Our target was 6-carboxy-5,6,7,8-tetrahydropterin synthase from Alphaproteobacteria. The site lay along one of its helices and extended onto the neighbouring loops, strands and the end of the chain.

Here is the target sequence we used: MFEITKSVNFEAAHYMGGKPEGHPYRNVHGHSFRLEATVAGTVKPGEQWVEDFSHLTAALDATAAKLDHKLLNDIEGLDVPTLERICLWAAADLAPALPGLTRVAVARPSLNERCELVL

And here is the starting minibinder, 66 residues long: GLTAFERAIVAMSDRAYHAFNMAAIESFIERLQEAEEAGDEEAAEEIEDERRDFFRTVHEIRVENQ

Here is the predicted structure of the unmutated complex.
Amino acid sequence: MFEITKSVNFEAAHYMGGKPEGHPYRNVHGHSFRLEATVAGTVKPGEQWVEDFSHLTAALDATAAKLDHKLLNDIEGLDVPTLERICLWAAADLAPALPGLTRVAVARPSLNERCELVL
Amino acid sequence: GLTAFERAIVAMSDRAYHAFNMAAIESFIERLQEAEEAGDEEAAEEIEDERRDFFRTVHEIRVENQ
């Protein structure tokens, strides 16, 4: 069994509305995010790869485009946009296009933070 | 023709379709965690297969009928 992974970056803003008045996390913050997706499978008879990287790239680009340059809090299902919720949201968007999807990760590289959802 | 389930998938708005798939992902994760905590490797494999089949099916229905 092989796993292949691709990533894409997107830029988005968010805030944490559940924090007390004056808490730093209540202010809108912008970040560069890195979205990763991993597909697992076997090489099919007569083929030389598990998944076409162009297909994986297209699915990732389509999902990232829905998040890119957005205030994440305004996106349905991301009213509390923790890394965990973004992973779930992205997995739900990716899974129909990528049946072999096994992992989704979202990172904020500038903060050295990464969350991985294992399916 | 299409079953009631299939008609529902086709008729969903994009927002409803994503919310439906998000609920499905959460359900599969919970079931997988329960199987893994029980040490039930066979159930875990069945859940993973069900997930792949489920999303392939809903995708095919959605794309091929819109």
């Amino acid at each position: 069994m092989f796993e292949i992974t691709k990533s894409v970056n997107f830029e988005a803003a968010h805030y944490m509305g559940g924090k007390p008045e004056g808490h730093p996390y209540r202010n809108v913050h912008g970040h560069s995010f890195r979205l990763e997706a991993t597909v697992a499978g076997t090489v099919k008879p007569g083929e030389q790869w598990v998944e076409d990287f162009s297909h994986l790239t297209a699915a990732l680009d389509a999902t990232a485009a829905k998040l890119d340059h957005k205030l994440l809090n305004d996106i349905e299902g991301l009213d509390v946009p923790t890394l965990e919720r973004i992973c779930l949201w992205a997995a739900a968007d990716l899974a129909p296009a990528l049946p072999g999807l096994t992992r989704v990760a979202v990172a904020r590289p500038s903060l050295n933070e990464r969350c991985e959802l294992v399916l | 023709g299409l079953t009631a389930f299939e008609r529902a998938i086709v008729a969903m708005s994009d927002r409803a379709y994503h919310a439906f798939n998000m609920a499905a992902i959460e359900s599969f994760i919970e079931r997988l965690q329960e199987a893994e905590e029980a040490g039930d490797e066979e159930a875990a494999e069945e859940i993973e297969d069900e997930r792949r089949d489920f999303f392939r099916t809903v995708h095919e229905i959605r794309v091929e009928n819109q």

The target offered a largely nonpolar surface, with little A91, A92 and A95 surrounded by L88, W89, P96, L117 and L119. The binder's second helix laid H18, N21, M22, I25 and I29 across it, while the third helix brought in R51, F55 and their neighbours. Every structure and outcome that follows was computed, and nothing was measured at the bench.

We began with N21S, and this variant, set against the starting design, was predicted to be a far weaker binder. The binder's N21 had rested against target A92, and with serine there, no reliable bound arrangement emerged. The shorter side chain may have left that small alanine poorly covered. The start remained our working design.

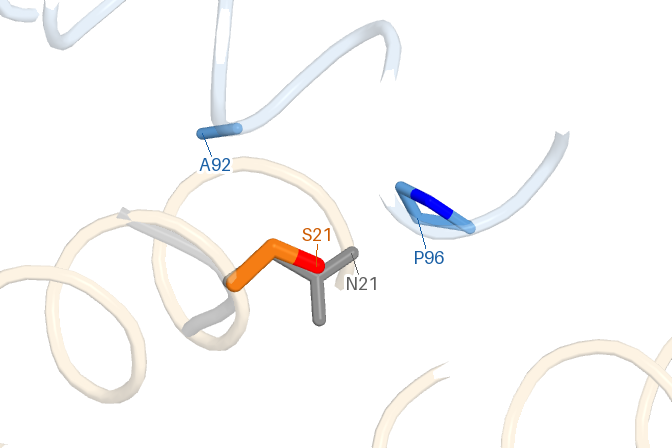
The binder's N21S is shown with target A92 and P96, with the old side chain in gray, the new one in orange and target residues in blue. Here and below, any dashes link polar atoms that lie close in one sampled model; only those that persist from model to model count as bonds in the text.

Round two compared I25M+I29R with the working design, and its predicted binding was much worse. Binder I25 had covered target A91, A92 and L119, while I29 met target L117 and L119. The variant could not be placed with confidence. A charge among leucines might have been costly, but the two substitutions shared one result, and we kept neither.

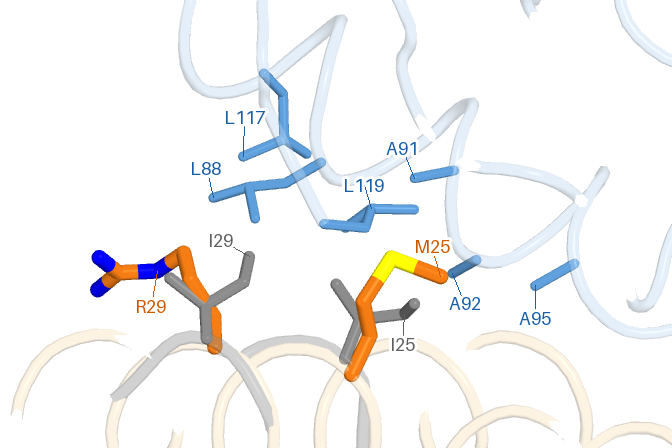
I25M+I29R is laid onto the earlier design's pose, near target A91, A92, L117 and L119.

With R15H applied in round three, binding was expected to stay about the same. Histidine leaned on the target's loop residue E76, as arginine had, which suggested some tolerance at this edge of the site. We stayed with arginine.

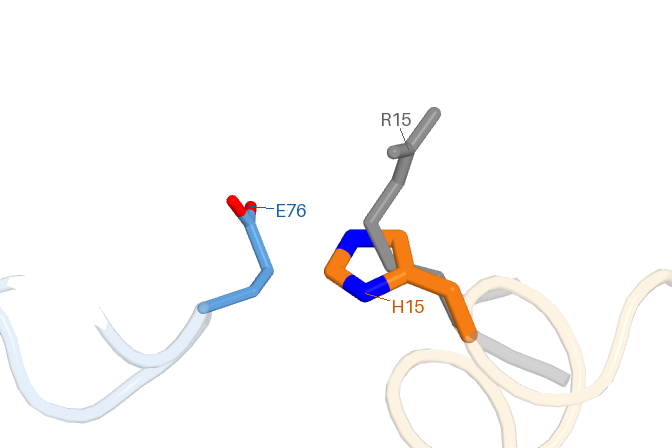
R15H appears beside target E76.

Once N21L+R51F was introduced in round four, the design became a far weaker binder in the prediction. Binder N21 had touched target A92, and binder R51 had lain against target L119 while donating a hydrogen bond to the backbone of L101. A phenylalanine side chain cannot make that bond, though with two changes and no trustworthy pose, the cause stayed open. Both were dropped.

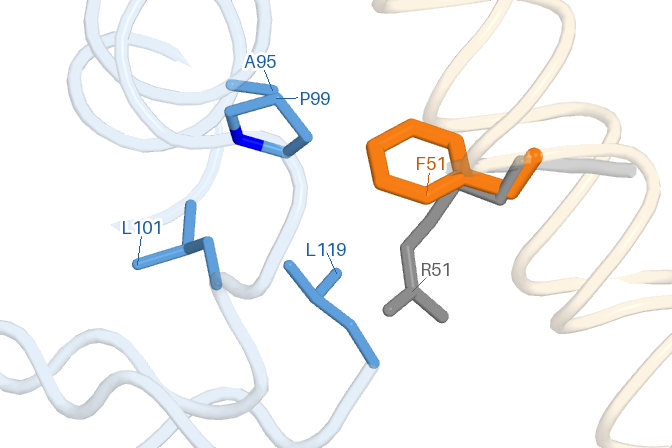
R51F is overlaid on the earlier design's pose, with target A95, P99, L101 and L119.

Round five's L32K+A44V, set against the working design, was predicted to bind more strongly. Binder L32, on the second helix, had only grazed target L119. Lysine, a long hydrocarbon stem with an amine tip, both packed against that residue and hydrogen-bonded to its backbone. Binder position 44, on the third helix, had no lasting target contact before or after. That made lysine the likelier contributor, although the pair did not isolate it. Both were carried forward.

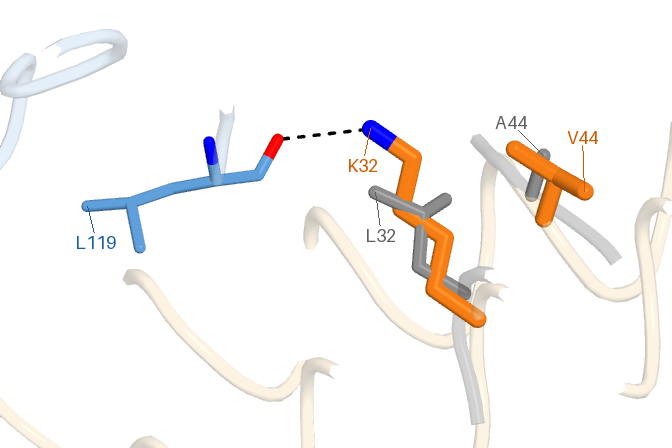
L32K+A44V is shown with target L119.

Next we compared H59G with this new working design, and its computed binding was better. Histidine, on the binder's third helix, had pressed on target P96, which glycine hardly reached. Meanwhile, binder Y17 gained contact with P96, and binder R56 regained its starting contact with target P99. Removing a side chain may have let its neighbours settle closer. We kept the glycine.

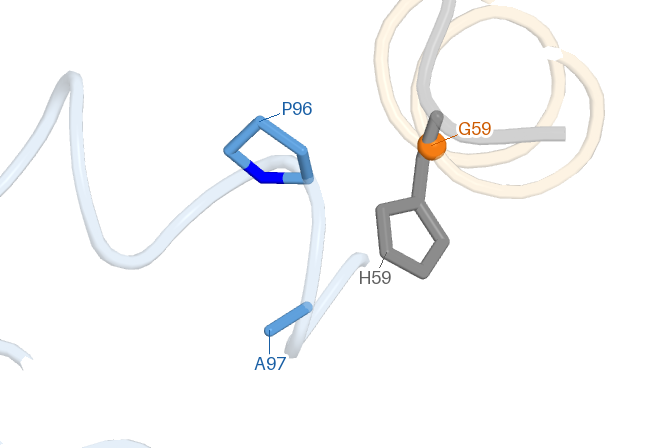
H59G appears alongside target P96 and A97.

When N21S+K32L was applied in round seven, binding was expected to weaken sharply. The pair shortened the side chain facing target A92 and removed the lysine bonded to target L119, and no dependable complex was found. Serine had been damaging alone in round one, so we could not tell what losing lysine added. The working design stood.

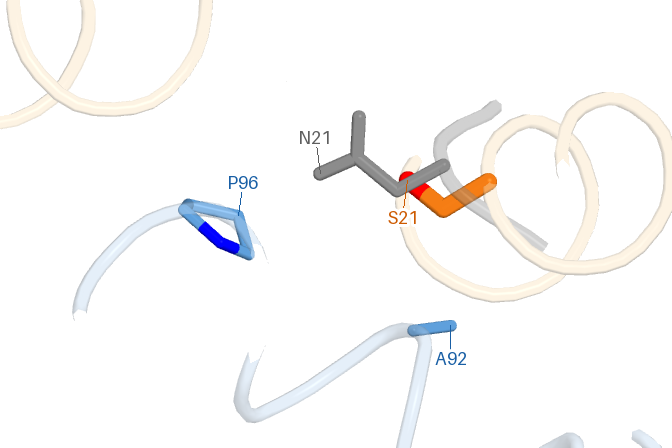
The N21S substitution of this pair is shown with target A92 and P96.

With R51H in round eight, the modelled binder became much weaker. Histidine still touched target L119 but lost the hydrogen bond to the backbone of L101, plausibly for lack of reach. Contacts shifted elsewhere too: binder I25 traded target L119 for L88, and binder E26 and R52 picked up target L88 and P99, respectively. Arginine stayed.

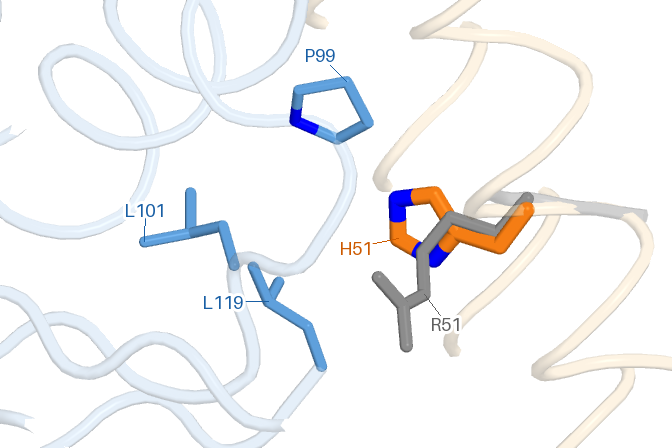
R51H is drawn with target P99, L101 and L119.

Round nine's M22L variant, set against the working design, was a stronger binder by prediction. Methionine had contacted target L88, W89 and A92, whereas leucine retained only L88 and A92. The contacts alone did not explain the gain, although a less flexible hydrophobic side chain may have fitted this patch more easily. Leucine joined the working design.

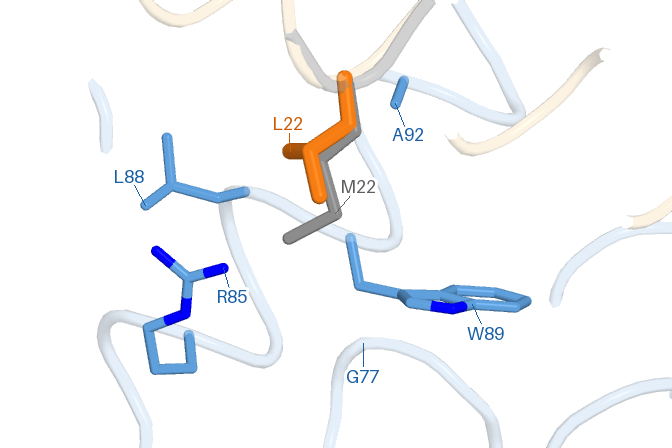
M22L is shown among target R85, L88, W89 and A92.

In round ten we tried R52E, and predicted binding was roughly equivalent. This third-helix arginine had just brushed target P99 and G100. Glutamate settled against P99, while binder R51 lost its bond to the backbone of target L101. The gain and loss may have offset each other, and we left the substitution behind.

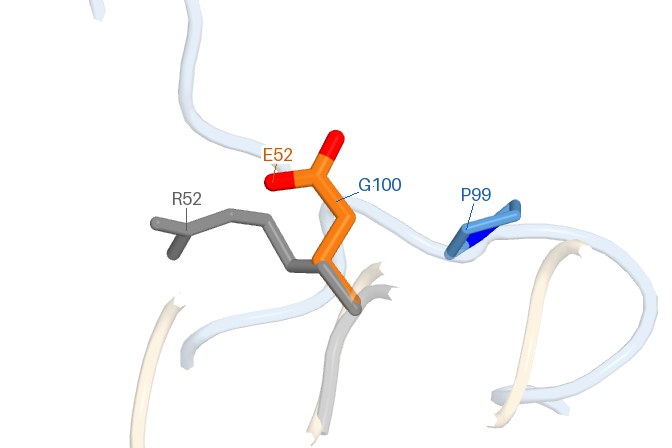
R52E appears next to target P99 and G100.

With N21V applied in round eleven, the hold on the target was expected to weaken. Valine kept the contact with target A92 and added P96. However, binder I25 and K32 stopped packing against target L119, and binder R51 lost its bond to target L101. A branched side chain here perhaps shifted the helix, buying a local contact at the expense of distant ones. We retained asparagine.

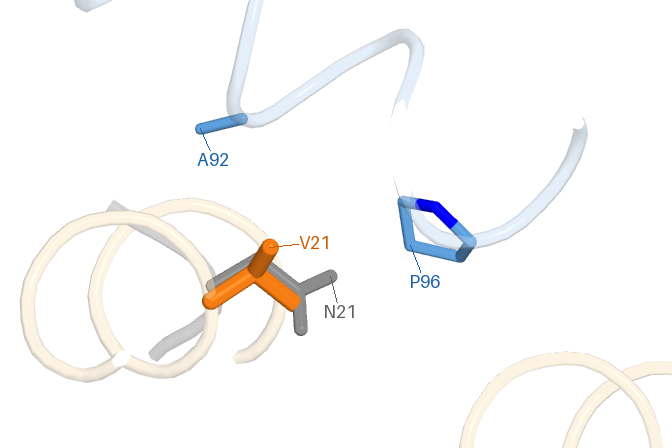
N21V is drawn with target A92 and P96.

Once I25K went in, in round twelve, the design became a far weaker predicted binder. Isoleucine had sat among target A91, A92 and L119, and the lysine variant found no convincing placement. Burying a charge among nonpolar groups means shedding water without gaining a partner, which probably counted against it. Isoleucine remained.

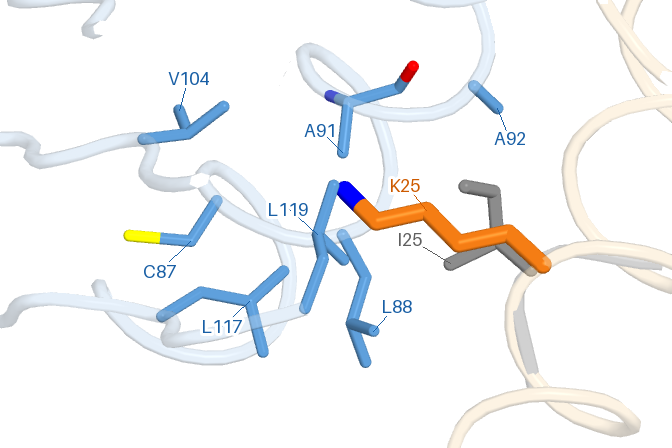
I25K is superimposed on the earlier design's pose, among target residues including L88, A91, A92 and L119.

Round thirteen's Y17F, set against the working design, was computed to bind about equally well. Both rings, projecting from the binder's second helix, lay against target P96, so the tyrosine hydroxyl seemed to add little. We continued with tyrosine.

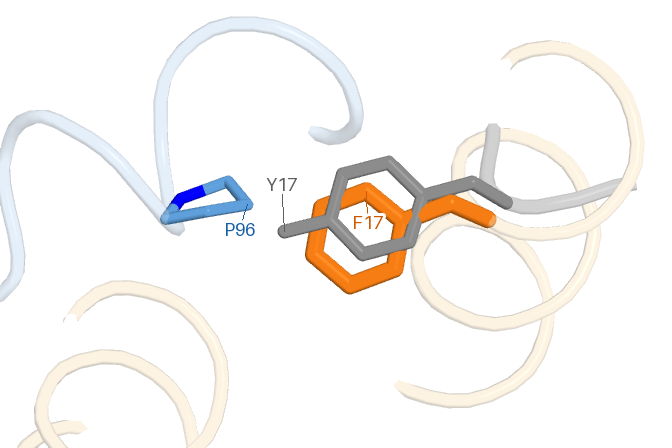
Y17F is shown beside target P96.

Then came I25F+R51W, whose modelled binding was far worse. Binder F25 added target L88 and L117 to the old isoleucine contacts. Binder W51 still met target L119, but lacked the backbone hydrogen bonds that arginine by now made to both L101 and L119. Binder N21 and I29 also lost their packing. Extra bulk may have pushed the helices off their seat, though we could not separate the two substitutions, and neither was adopted.

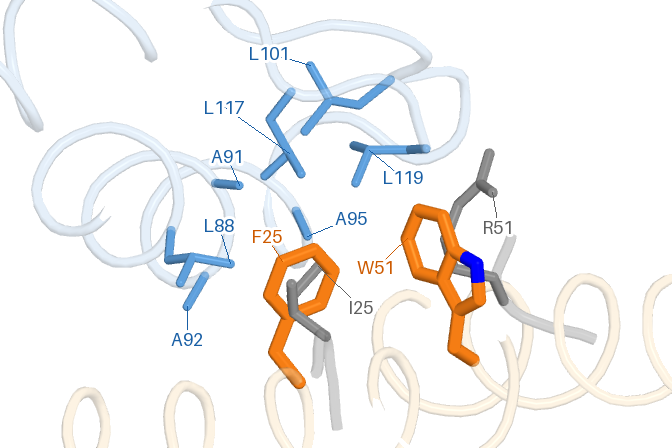
I25F+R51W appears with target residues including L88, A92, L101, L117 and L119.

When E26L was applied in round fifteen, binding was expected to persist largely unchanged. The binder exchanged a salt bridge to target R85 for nonpolar contact with target L88, apparently a fair trade. Glutamate stayed in place.

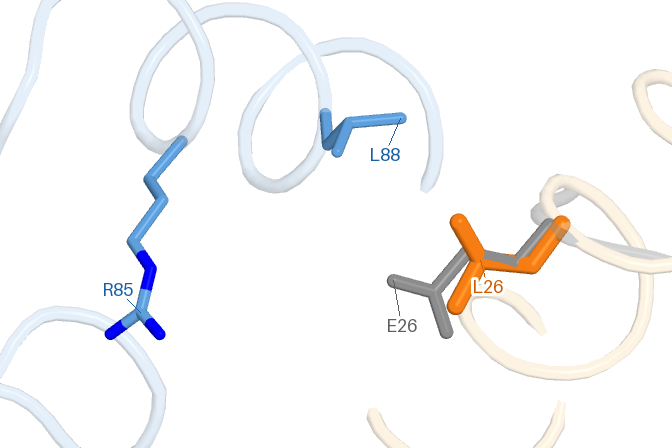
E26L is drawn with target R85 and L88.

With Y17F+N21L in round sixteen, the binder became much weaker in the calculation. Binder L21 reached target P96 as well as A92, while the ring at binder position 17 nearly lost touch with P96. Because Y17F alone had been neutral in this same design, the evidence pointed to leucine, which perhaps crowded the ring away. We discarded the pair.

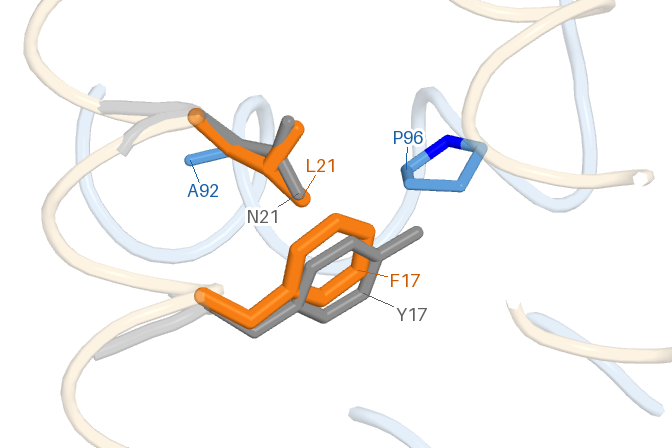
Y17F+N21L is shown with target A92 and P96.

The R51Q variant of round seventeen, set against the working design, was predicted to be a weaker binder. Glutamine only skimmed target L101 and L119, where arginine had bonded to both backbones. It can donate hydrogen bonds, but presumably lacked the length or charge this spot favored, so we kept arginine.

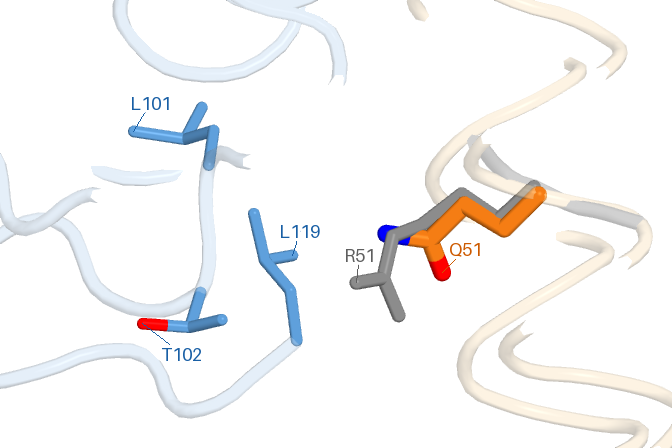
R51Q appears with target L101, T102 and L119.

The best design overall was therefore the one from round nine, carrying M22L+L32K+A44V+H59G. It was predicted to bind far better than the start, with a confidently modelled interface.

Here is its sequence: GLTAFERAIVAMSDRAYHAFNLAAIESFIERKQEAEEAGDEEAVEEIEDERRDFFRTVGEIRVENQ

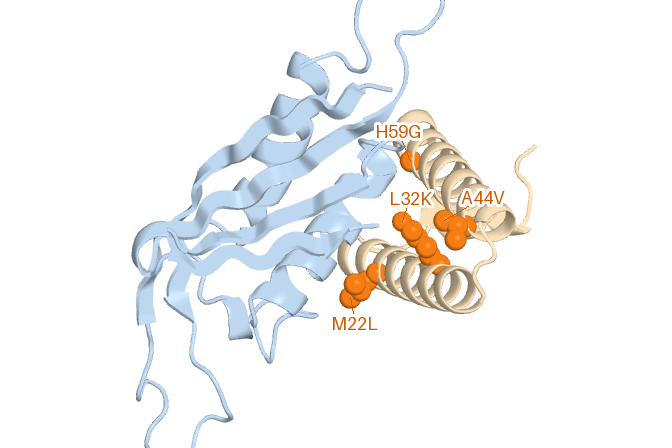
The whole final complex shows the target in pale blue and the binder in pale orange, with side chains that differ from the start as orange spheres.

So what did this target want? At the centre, the predictions favored medium-sized hydrophobic side chains, with binder L22, I25 and I29 covering target L88, A91, A92, L117 and L119. Beside them, binder N21 was preferred to serine, valine and the leucine-bearing variants, and binder H18, never varied, bonded to the backbone of target W89. They also favored long, positively charged donors, with binder R51 reaching the backbones of target L101 and L119, and binder K32 joining it at L119.

Around target P96, the favored arrangement was aromatic rings at binder positions 17 and 55, with glycine leaving room at 59. Binder positions 15, 26 and 52 each tolerated the one alternative tried. What the predictions argued against was putting charge into the nonpolar centre, replacing binder N21 or R51, and accepting an extra local contact that unseated the rest of the interface.